The target is an ABATE domain-containing protein from Pseudonocardia, and the sequence used here may be just one domain of it. The site consists of two neighbouring stretches where helix gives way to loop, and the binder is a nanobody that meets them with CDR2 and CDR3.

Target sequence: MRYELGSGNVALDLAGTVSHRHAEDRHDRLPDPAALAAWTVRTGLVDQAPPADAAGLAATTELREAVYRLARATLEGRTGETGDRELVNRVAALPPVRIRLLGGGGLAREGDLTAVRATVAIAAIELLGGPDVARLKACGAHPCSRLYVDRSRRGDRRWCDMSGCGNRAKAAAYRRRKAAAETGRAVGA

Starting nanobody: QVQLQESGGGLVQAGGSLRLSCAASGRSFSDYIMGWFRQAPGKEREFVATILPNGARAYYTDSVKGRFTISRDNAKNTVYLQMNSLKPDDTAVYYCAALTGDEGELSEEGIYDYWGQGTQVTVSS

The two are predicted to dock like this:
Amino acid sequence: MRYELGSGNVALDLAGTVSHRHAEDRHDRLPDPAALAAWTVRTGLVDQAPPADAAGLAATTELREAVYRLARATLEGRTGETGDRELVNRVAALPPVRIRLLGGGGLAREGDLTAVRATVAIAAIELLGGPDVARLKACGAHPCSRLYVDRSRRGDRRWCDMSGCGNRAKAAAYRRRKAAAETGRAVGA
Amino acid sequence: QVQLQESGGGLVQAGGSLRLSCAASGRSFSDYIMGWFRQAPGKEREFVATILPNGARAYYTDSVKGRFTISRDNAKNTVYLQMNSLKPDDTAVYYCAALTGDEGELSEEGIYDYWGQGTQVTVSS
């Protein structure tokens, strides 16, 4: 699996397909239907990429943005928009990705993009309405906009990824301390 | 239709503790966002704390963080406010509120549909 896919909930993984949402360098990692189809396999939602078209992409990105806004509302102490909640509920009521236990062990995951969206919406509801909502966090490293579930023992995780955003935040803090020390010496000299 | 009844208020010395309770009547308590607000003499009513329906996440005004804890018992249709390290500035009438609809900031009193009659908390120096 990829580092950017380790949010702890597949609905937050979908929301994370837009990088730096609130910055000028905002970037959508699902620019076309082929990217979406690849994403569904990469996340482990389905074993084989489903057919994907422009309508399927549009519906998936609509769900993605609703999930993001609902999660942000929770983080910011707001109720969330009624339309977003209703969209998520409506999508979650559709048949999800089918899973089957195989005769030799293991499992199969089969579904189209509609089933993928239903599975993501169900995961969003289970997160936002379930006990893990207590662990929902936003990454502390600007300009990162990733959301994640903090499953650490102490509940004190600050970044979505220690090897990426965590390292950048620590490096920036070190540079600020070093710059402040040099400015102090320059003034005194 | 929801009726809310606060209890547990009283007079306490600075540094002391009180636990407020709010009993809710009516259906579907476990679906409601529940909150506490307070109104000091001569001031507008202000947000204290609010808690999601399943009890898993709570929100607090800055002045009470670390001192106050909101909790709920959905089996008893009751929400609590544990108030520790009380200060004279905490003196107020405390109101329980329920949000059964939707829309808005959880800290804004105007979105809450039902209110209790309040219980007085007085913190002496």
């Amino acid at each position: 699996m990829r580092y950017e896919l380790g949010s702890g909930n597949v609905a937050l993984d979908l929301a994370g397909t837009v990088s730096h949402r609130h910055a000028e360098d905002r970037h959508d990692r699902l620019p076309d239907p082929a990217a979406l189809a690849a994403w569904t396999v990469r996340t482990g939602l389905v074993d084989q990429a489903p057919p994907a078209d422009a309508a399927g992409l549009a519906a998936t990105t609509e769900l993605r943005e609703a999930v993001y806004r609902l999660a942000r509302a929770t983080l910011e102490g707001r109720t969330g928009e009624t339309g977003d909640r209703e969209l998520v509920n409506r999508v979650a009521a559709l048949p999800p990705v089918r899973i089957r236990l195989l005769g030799g062990g293991g499992l199969a995951r089969e579904g189209d993009l509609t089933a993928v969206r239903a599975t993501v919406a169900i995961a969003a509801i289970e997160l936002l309405g379930g006990p893990d909502v207590a662990r929902l966090k936003a990454c502390g490293a600007h300009p990162c906009s990733r959301l994640y579930v903090d499953r650490s023992r102490r509940g004190d995780r600050r970044w979505c990824d220690m090897s990426g955003c965590g390292n950048r935040a620590k490096a920036a803090a070190y540079r600020r301390r070093k710059a402040a020390a040099e400015t102090g010496r320059a003034v005194g000299a | 239709q929801v009726q809310l009844q606060e209890s547990g208020g009283g007079l306490v010395q600075a540094g002391g503790s009180l636990r407020l309770s709010c009993a809710a009547s009516g259906r579907s308590f476990s679906d409601y966002i529940m909150g506490w607000f307070r109104q000091a003499p001569g001031k507008e009513r202000e947000f204290v704390a609010t808690i999601l329906p399943n009890g898993a996440r709570a929100y607090y005004t800055d002045s009470v963080k670390g001192r106050f804890t909101i909790s709920r018992d959905n089996a008893k249709n009751t929400v609590y406010l544990q108030m520790n390290s009380l200060k004279p500035d905490d003196t107020a009438v405390y109101y329980c509120a329920a949000l059964t609809g939707d829309e808005g900031e959880l800290s804004e009193e105007g979105i809450y549909d039902y209110w209790g009659q309040g219980t007085q908390v007085t913190v002496s120096s």

Numbering runs sequentially along each chain and follows no antibody scheme. All structures and binding effects described here are computed, and it would take experiments to confirm them.

At the start, CDR2 lies mainly against the target's Gly129 to Leu136, while CDR3 follows the target's Gly77 to Thr82. Each step makes substitutions in the nanobody and is compared with the parent sequence, meaning the best design up to that point.

## Step 1: L106F

Leu106 in CDR3 rests against the target's Gly77 and Arg78, and its backbone hydrogen-bonds to that of Gly77. With phenylalanine here, the nanobody is predicted to bind far worse. No reliable binding pose emerges, so a poor fit of the larger ring in this version of the loop is only a guess.

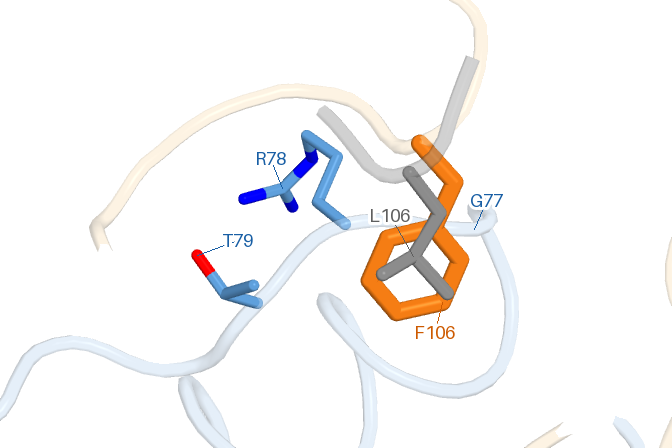
L106F beside target Gly77, Arg78 and Thr79, with the old side chain in gray, the new one in orange and target residues in blue. Only one of the repeated predictions is pictured each time, with dashes for its possible hydrogen bonds; a bond that most other predictions lack is treated as absent in the text.

## Step 2: L106F/I111L

The same phenylalanine is now paired with a substitution at Ile111, a CDR3 residue with no consistent target contact. Again the variant is predicted to bind far worse, and its position on the target is uncertain. Moving the side-chain branch at 111 apparently does nothing to compensate.

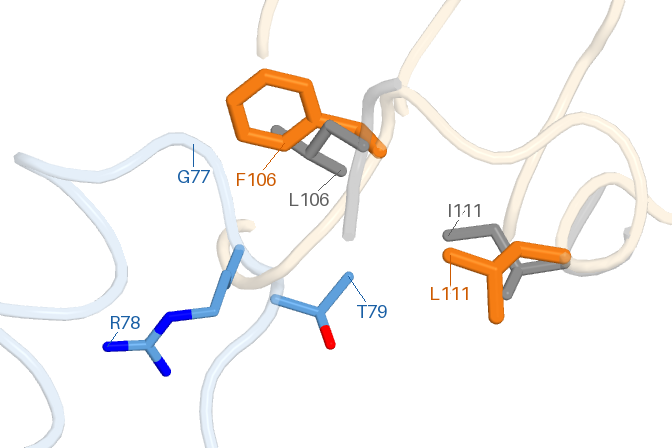
L106F/I111L overlaid on the parent's pose, with target Gly77, Arg78 and Thr79.

## Step 3: A56R

Ala56 in CDR2, which sits against the target's Pro131, becomes a long, charged arginine. Predicted binding is essentially unchanged, and the parent sequence stays. Arg56 contacts the same proline and finds no new partner, which suggests that its extra length goes unused.

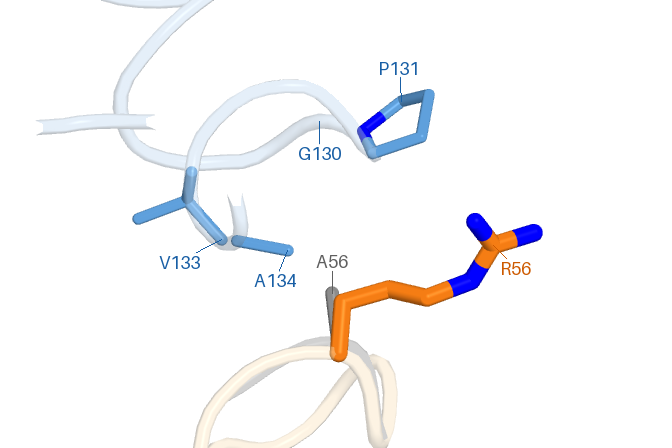
A56R with target Gly130, Pro131, Val133 and Ala134.

## Step 4: E105W/L106F

Glu105, lying against the target's Arg78, becomes tryptophan, while Leu106, against the target's Gly77 and Arg78, becomes phenylalanine. This pair is predicted to bind better and becomes the parent sequence.

Trp105 covers the target's Glu76 as well as Arg78. Phe106 keeps the leucine's contacts, including the backbone bond, and extends to the target's Thr79, so broader packing along the loop may explain the gain. Since L106F fares badly alone, its effect evidently depends on the residue at 105. E105W is not tested alone, leaving open whether phenylalanine improves on leucine at all.

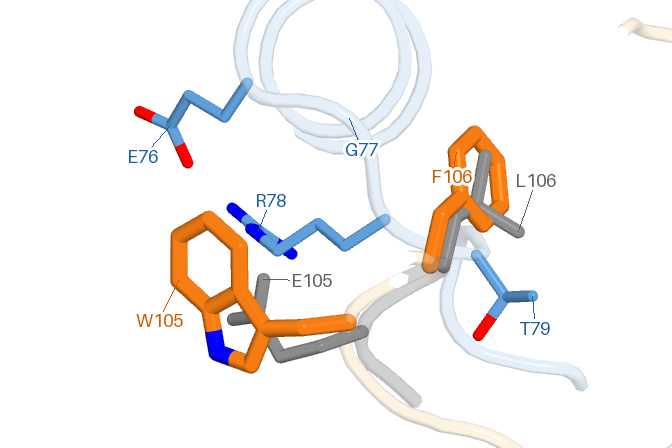
E105W/L106F along target Glu76, Gly77, Arg78 and Thr79.

## Step 5: L52M/R57S

Both substitutions are in CDR2, where Leu52 touches the target's Val133 and Arg57 hydrogen-bonds to the target backbone at Val133 and Leu136. The variant is predicted to bind far worse and has no dependable pose. Serine is probably too short to reach the carbonyls that arginine engages, although methionine may share the blame.

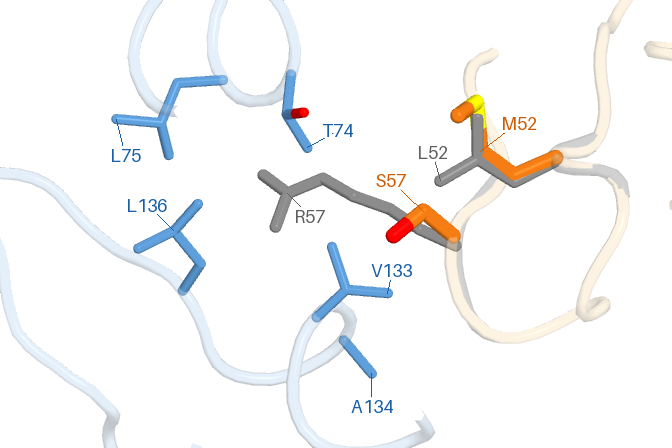
L52M/R57S overlaid on the parent's pose, near target residues including Val133, Ala134 and Leu136.

## Step 6: A56G/E103L

Ala56 gives up the methyl group that meets the target's Pro131. In CDR3, leucine replaces Glu103, which lies against the target's Glu81 and hydrogen-bonds to the backbone and side chain of Thr82. Together, these give a nanobody predicted to bind far worse, with no well-defined placement. A leucine side chain cannot accept hydrogen bonds, and glycine may loosen CDR2, but the two effects cannot be separated.

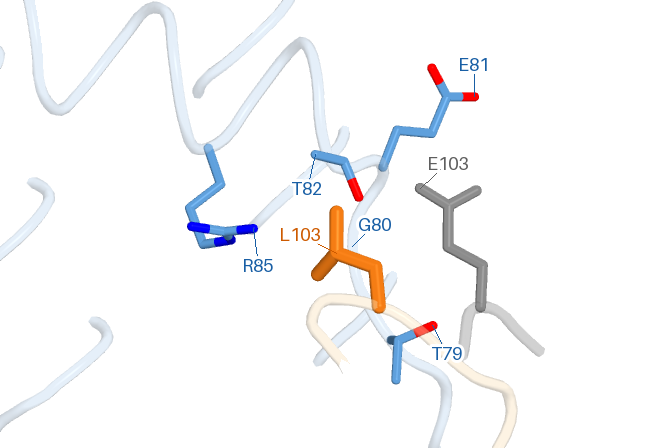
E103L overlaid on the parent's pose, with target Thr79, Gly80, Glu81, Thr82 and Arg85.

## Step 7: W105Y

Trp105, spanning the target's Glu76 and Arg78, is exchanged for a smaller aromatic residue. The tyrosine variant is predicted to bind far worse. It yields no trustworthy pose, so the contacts cannot explain why such a conservative substitution costs so much.

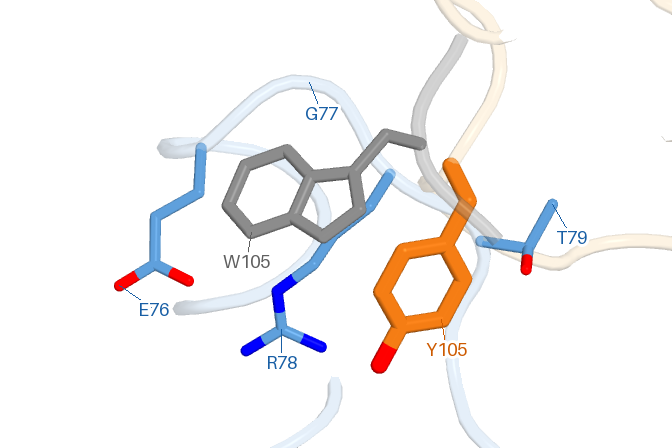
W105Y overlaid on the parent's pose, beside target Glu76 through Thr79.

## Step 8: W105K

The same tryptophan, next to the target's Glu76 and Arg78, now becomes a flexible, positively charged lysine. This variant is predicted to bind better, and Lys105 is carried forward.

Lysine stays against Arg78 but loses the packing with Glu76, so direct contacts do not account for the gain. Its charge might suit the nearby Glu76, though no salt bridge is seen. Whatever the cause, the predictions do not require an aromatic ring here.

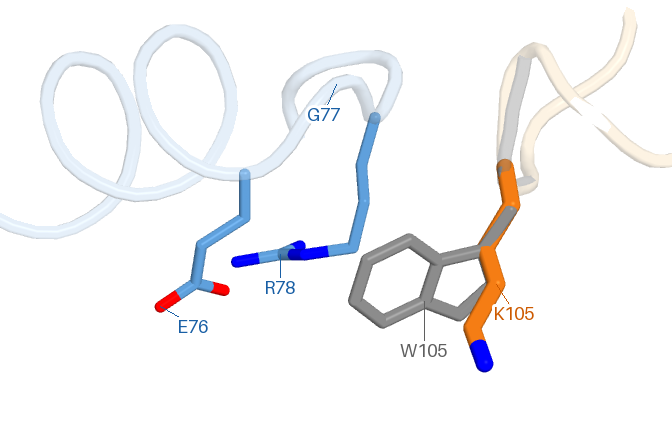
W105K with target Glu76, Gly77 and Arg78.

## Step 9: D102G

Asp102 in CDR3 only grazes the target's Thr79, and glycine removes its side chain altogether. The result is predicted to bind better, so Gly102 joins the parent sequence. Contact with Thr79 remains marginal, pointing to an indirect cause. Glycine may let the loop turn more easily ahead of the binder's Glu103 and Gly104, or losing the negative charge may help.

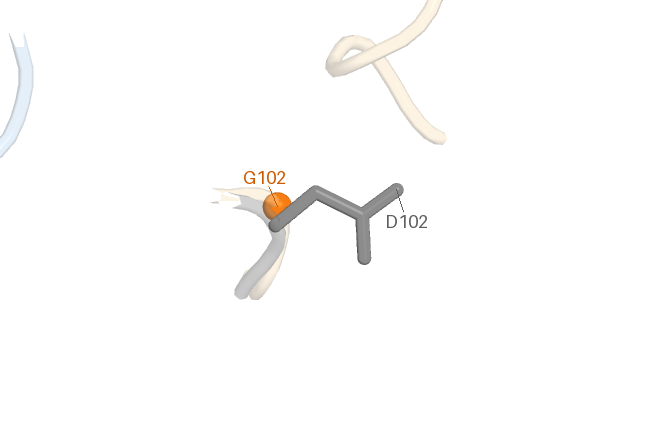
D102G, with no target residue near enough to be drawn.

## Step 10: R57W

In the current parent, Arg57 hydrogen-bonds to the target backbone at Val133 and Leu136 and also leans on Val133. Tryptophan in its place gives a variant predicted to bind far worse.

The indole settles against the target's Ala134 without those hydrogen bonds. The binder's Leu52 also loses its hold on Val133, while its Tyr59 picks up packing with the target's Thr74. The new packing seems a poor substitute for a guanidinium group donating to exposed carbonyls.

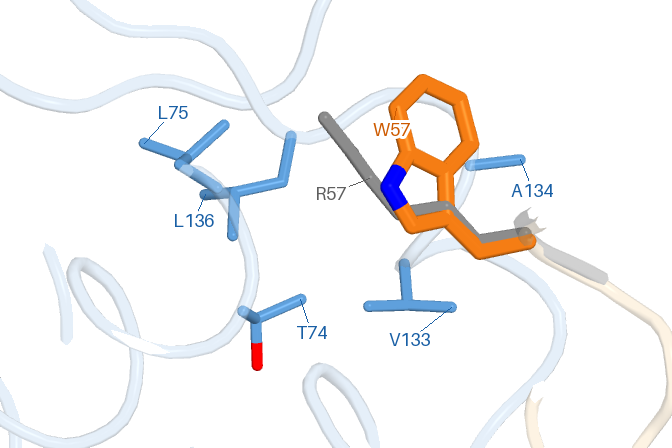
R57W among target Thr74, Leu75, Val133, Ala134 and Leu136.

## Step 11: G104P

Gly104 in CDR3, whose backbone hydrogen-bonds to both the backbone and side chain of the target's Thr79, becomes proline. The nanobody is predicted to bind far worse and cannot be placed reliably. Proline has no backbone NH and sharply restricts the chain's angles, either of which could disrupt this close pairing.

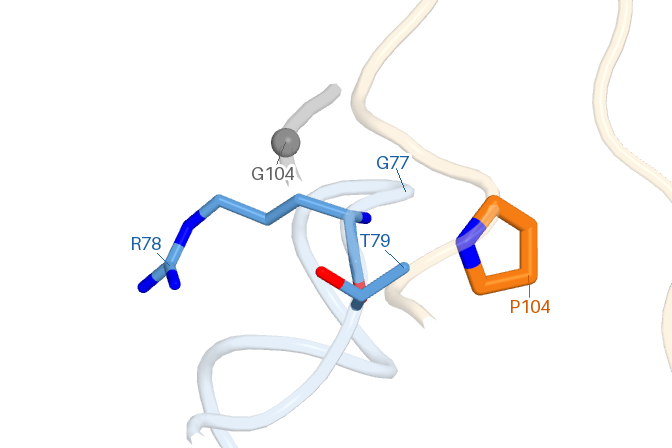
G104P overlaid on the parent's pose, with target Gly77, Arg78 and Thr79.

## Step 12: Y59S

Tyr59 in CDR2 hydrogen-bonds to the backbone of the target's Thr74 and rests on its Gly77. With serine here, the design is predicted to bind far worse. Ser59 makes no lasting contact, and the binder's Glu103 loses its bond to the backbone of the target's Thr82. A hydroxyl alone seems insufficient without the ring that carries it to the target.

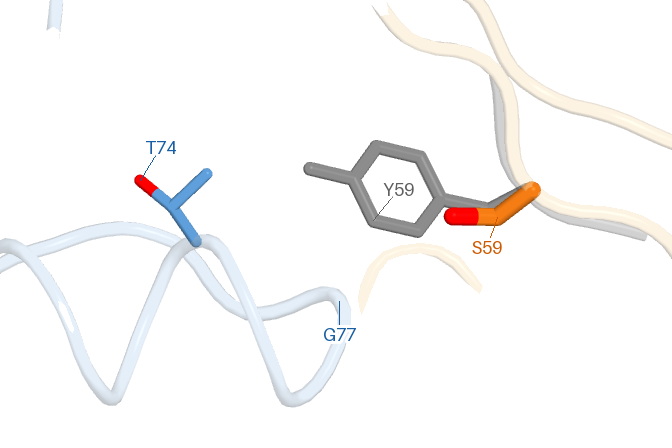
Y59S with target Thr74 and Gly77.

## Step 13: I111R

Ile111, which now just brushes the target's Thr79, becomes arginine. This variant is predicted to bind worse. Arg111 forms a hydrogen bond to Thr79, but the binder's Gly104 loses its bond to that threonine's side chain. The arginine may be competing for a partner that is already well served.

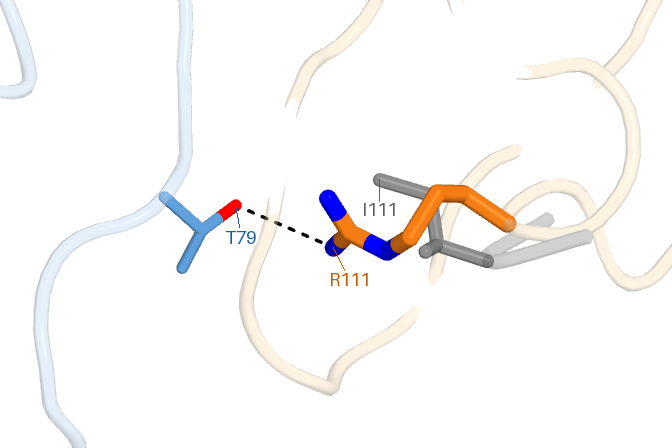
I111R beside target Thr79.

## Step 14: A56T

Threonine replaces Ala56 against the target's Pro131, and the nanobody is predicted to bind worse. Thr56 still touches the proline, so the contacts give no clear reason. Because arginine is tolerated in an earlier parent, branching close to the backbone is a likelier problem than size alone.

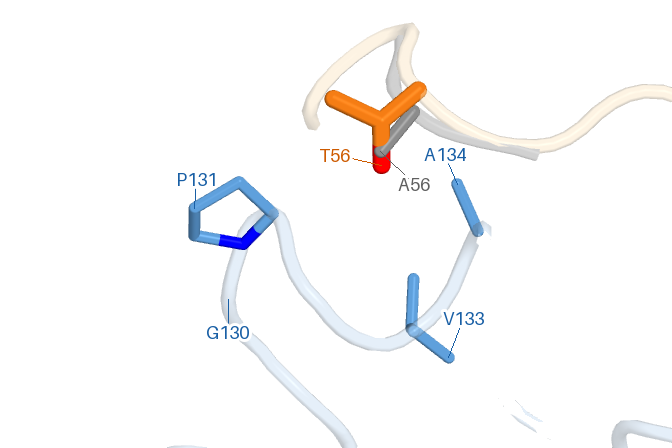
A56T with target Gly130, Pro131, Val133 and Ala134.

## Step 15: L52K/F106Y

Leu52, against the target's Val133, becomes lysine, and Phe106, along the target's Gly77 to Thr79, gains a hydroxyl. The combination is predicted to bind worse.

Tyr106 keeps all the phenylalanine's contacts, and the binder's Tyr59 adds packing with the target's Thr74. Lys52, however, only skims the target's Thr74, Leu128 and Val133. Trading a hydrophobic contact for a charge at 52 is the more plausible cause, but neither substitution is tested alone.

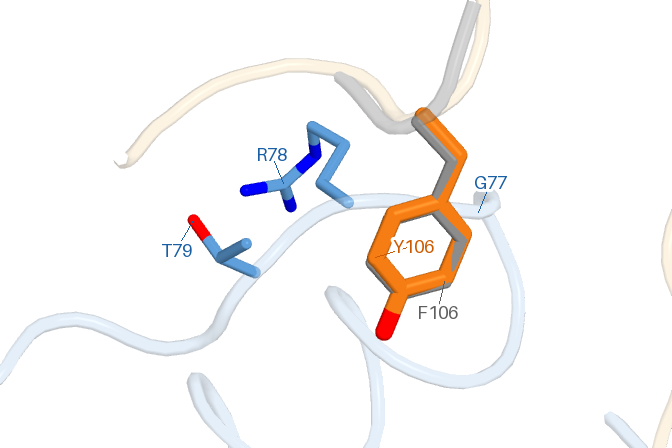
F106Y with target Gly77, Arg78 and Thr79.

## Step 16: A56P/R57Y

Proline replaces Ala56 beside the target's Pro131, and tyrosine replaces Arg57, which bonds to the target backbone at Val133 and Leu136. This variant is predicted to bind far worse.

Pro56 leaves Pro131 and scarcely reaches the target's Ala134. Tyr57 lies against the target's Thr74, Val133 and Ala134 but lacks the arginine's hydrogen bonds. Elsewhere in the binder, Tyr59 gains packing with Thr74, Leu52 parts from Val133, and Glu103 loses its bond to the target's Thr82 backbone. The resemblance to R57W suggests that losing arginine matters, though proline may also distort the loop.

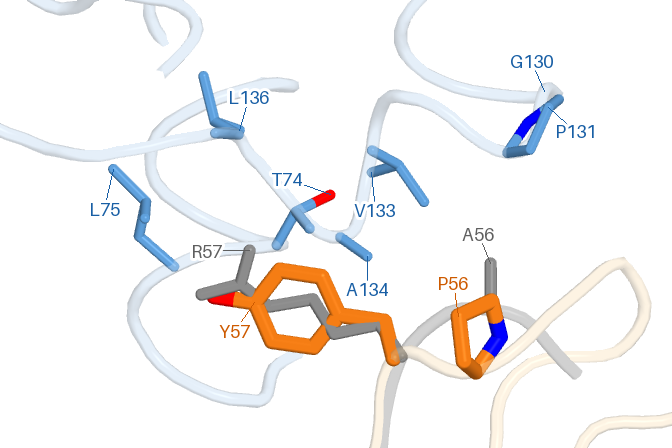
A56P/R57Y among target residues including Thr74, Pro131, Val133, Ala134 and Leu136.

## The resulting design and what the target favors

The best design is the one from step 9, which carries D102G/E105K/L106F relative to the start. It is predicted to bind far better than the starting nanobody, and its interface is modelled with confidence.

Final sequence: QVQLQESGGGLVQAGGSLRLSCAASGRSFSDYIMGWFRQAPGKEREFVATILPNGARAYYTDSVKGRFTISRDNAKNTVYLQMNSLKPDDTAVYYCAALTGGEGKFSEEGIYDYWGQGTQVTVSS

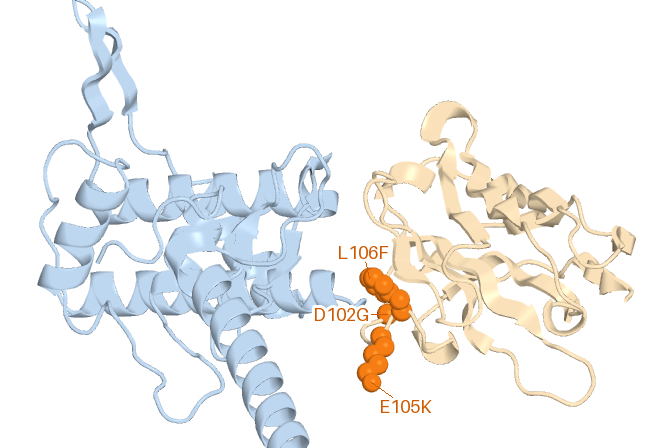
The whole final complex, with the target in pale blue, the nanobody in pale orange and side chains that differ from the start as orange spheres.

The predictions favor a binder that satisfies this target's exposed backbone. In CDR2, that means Asn54 bonding to the target's Gly129 and Gly130, Arg57 to its Val133 and Leu136, and Tyr59 to its Thr74. Asn54 is never varied, but every variant lacking Arg57 or Tyr59 is predicted to bind far worse, suggesting that both reach and hydrogen-bonding geometry matter. Hydrophobic Leu52 suits the target's Val133, and Ala56 is enough for its Pro131.

In CDR3, the favored arrangement has the Glu103 carboxylate at the target's Thr82, with the backbones of Gly104 and Phe106 paired to the target's Thr79 and Gly77, respectively. Glycine is preferred over aspartate at 102. Positions 105 and 106 are best chosen together: beside Phe106, the predictions favor lysine, then tryptophan, and strongly disfavor glutamate and tyrosine.

They also argue against aromatic replacements for Arg57, a short side chain at 59, threonine at 56, proline at 104 and arginine at 111. At this site, keeping the existing backbone hydrogen bonds appears to be worth more than gaining new contacts at their expense.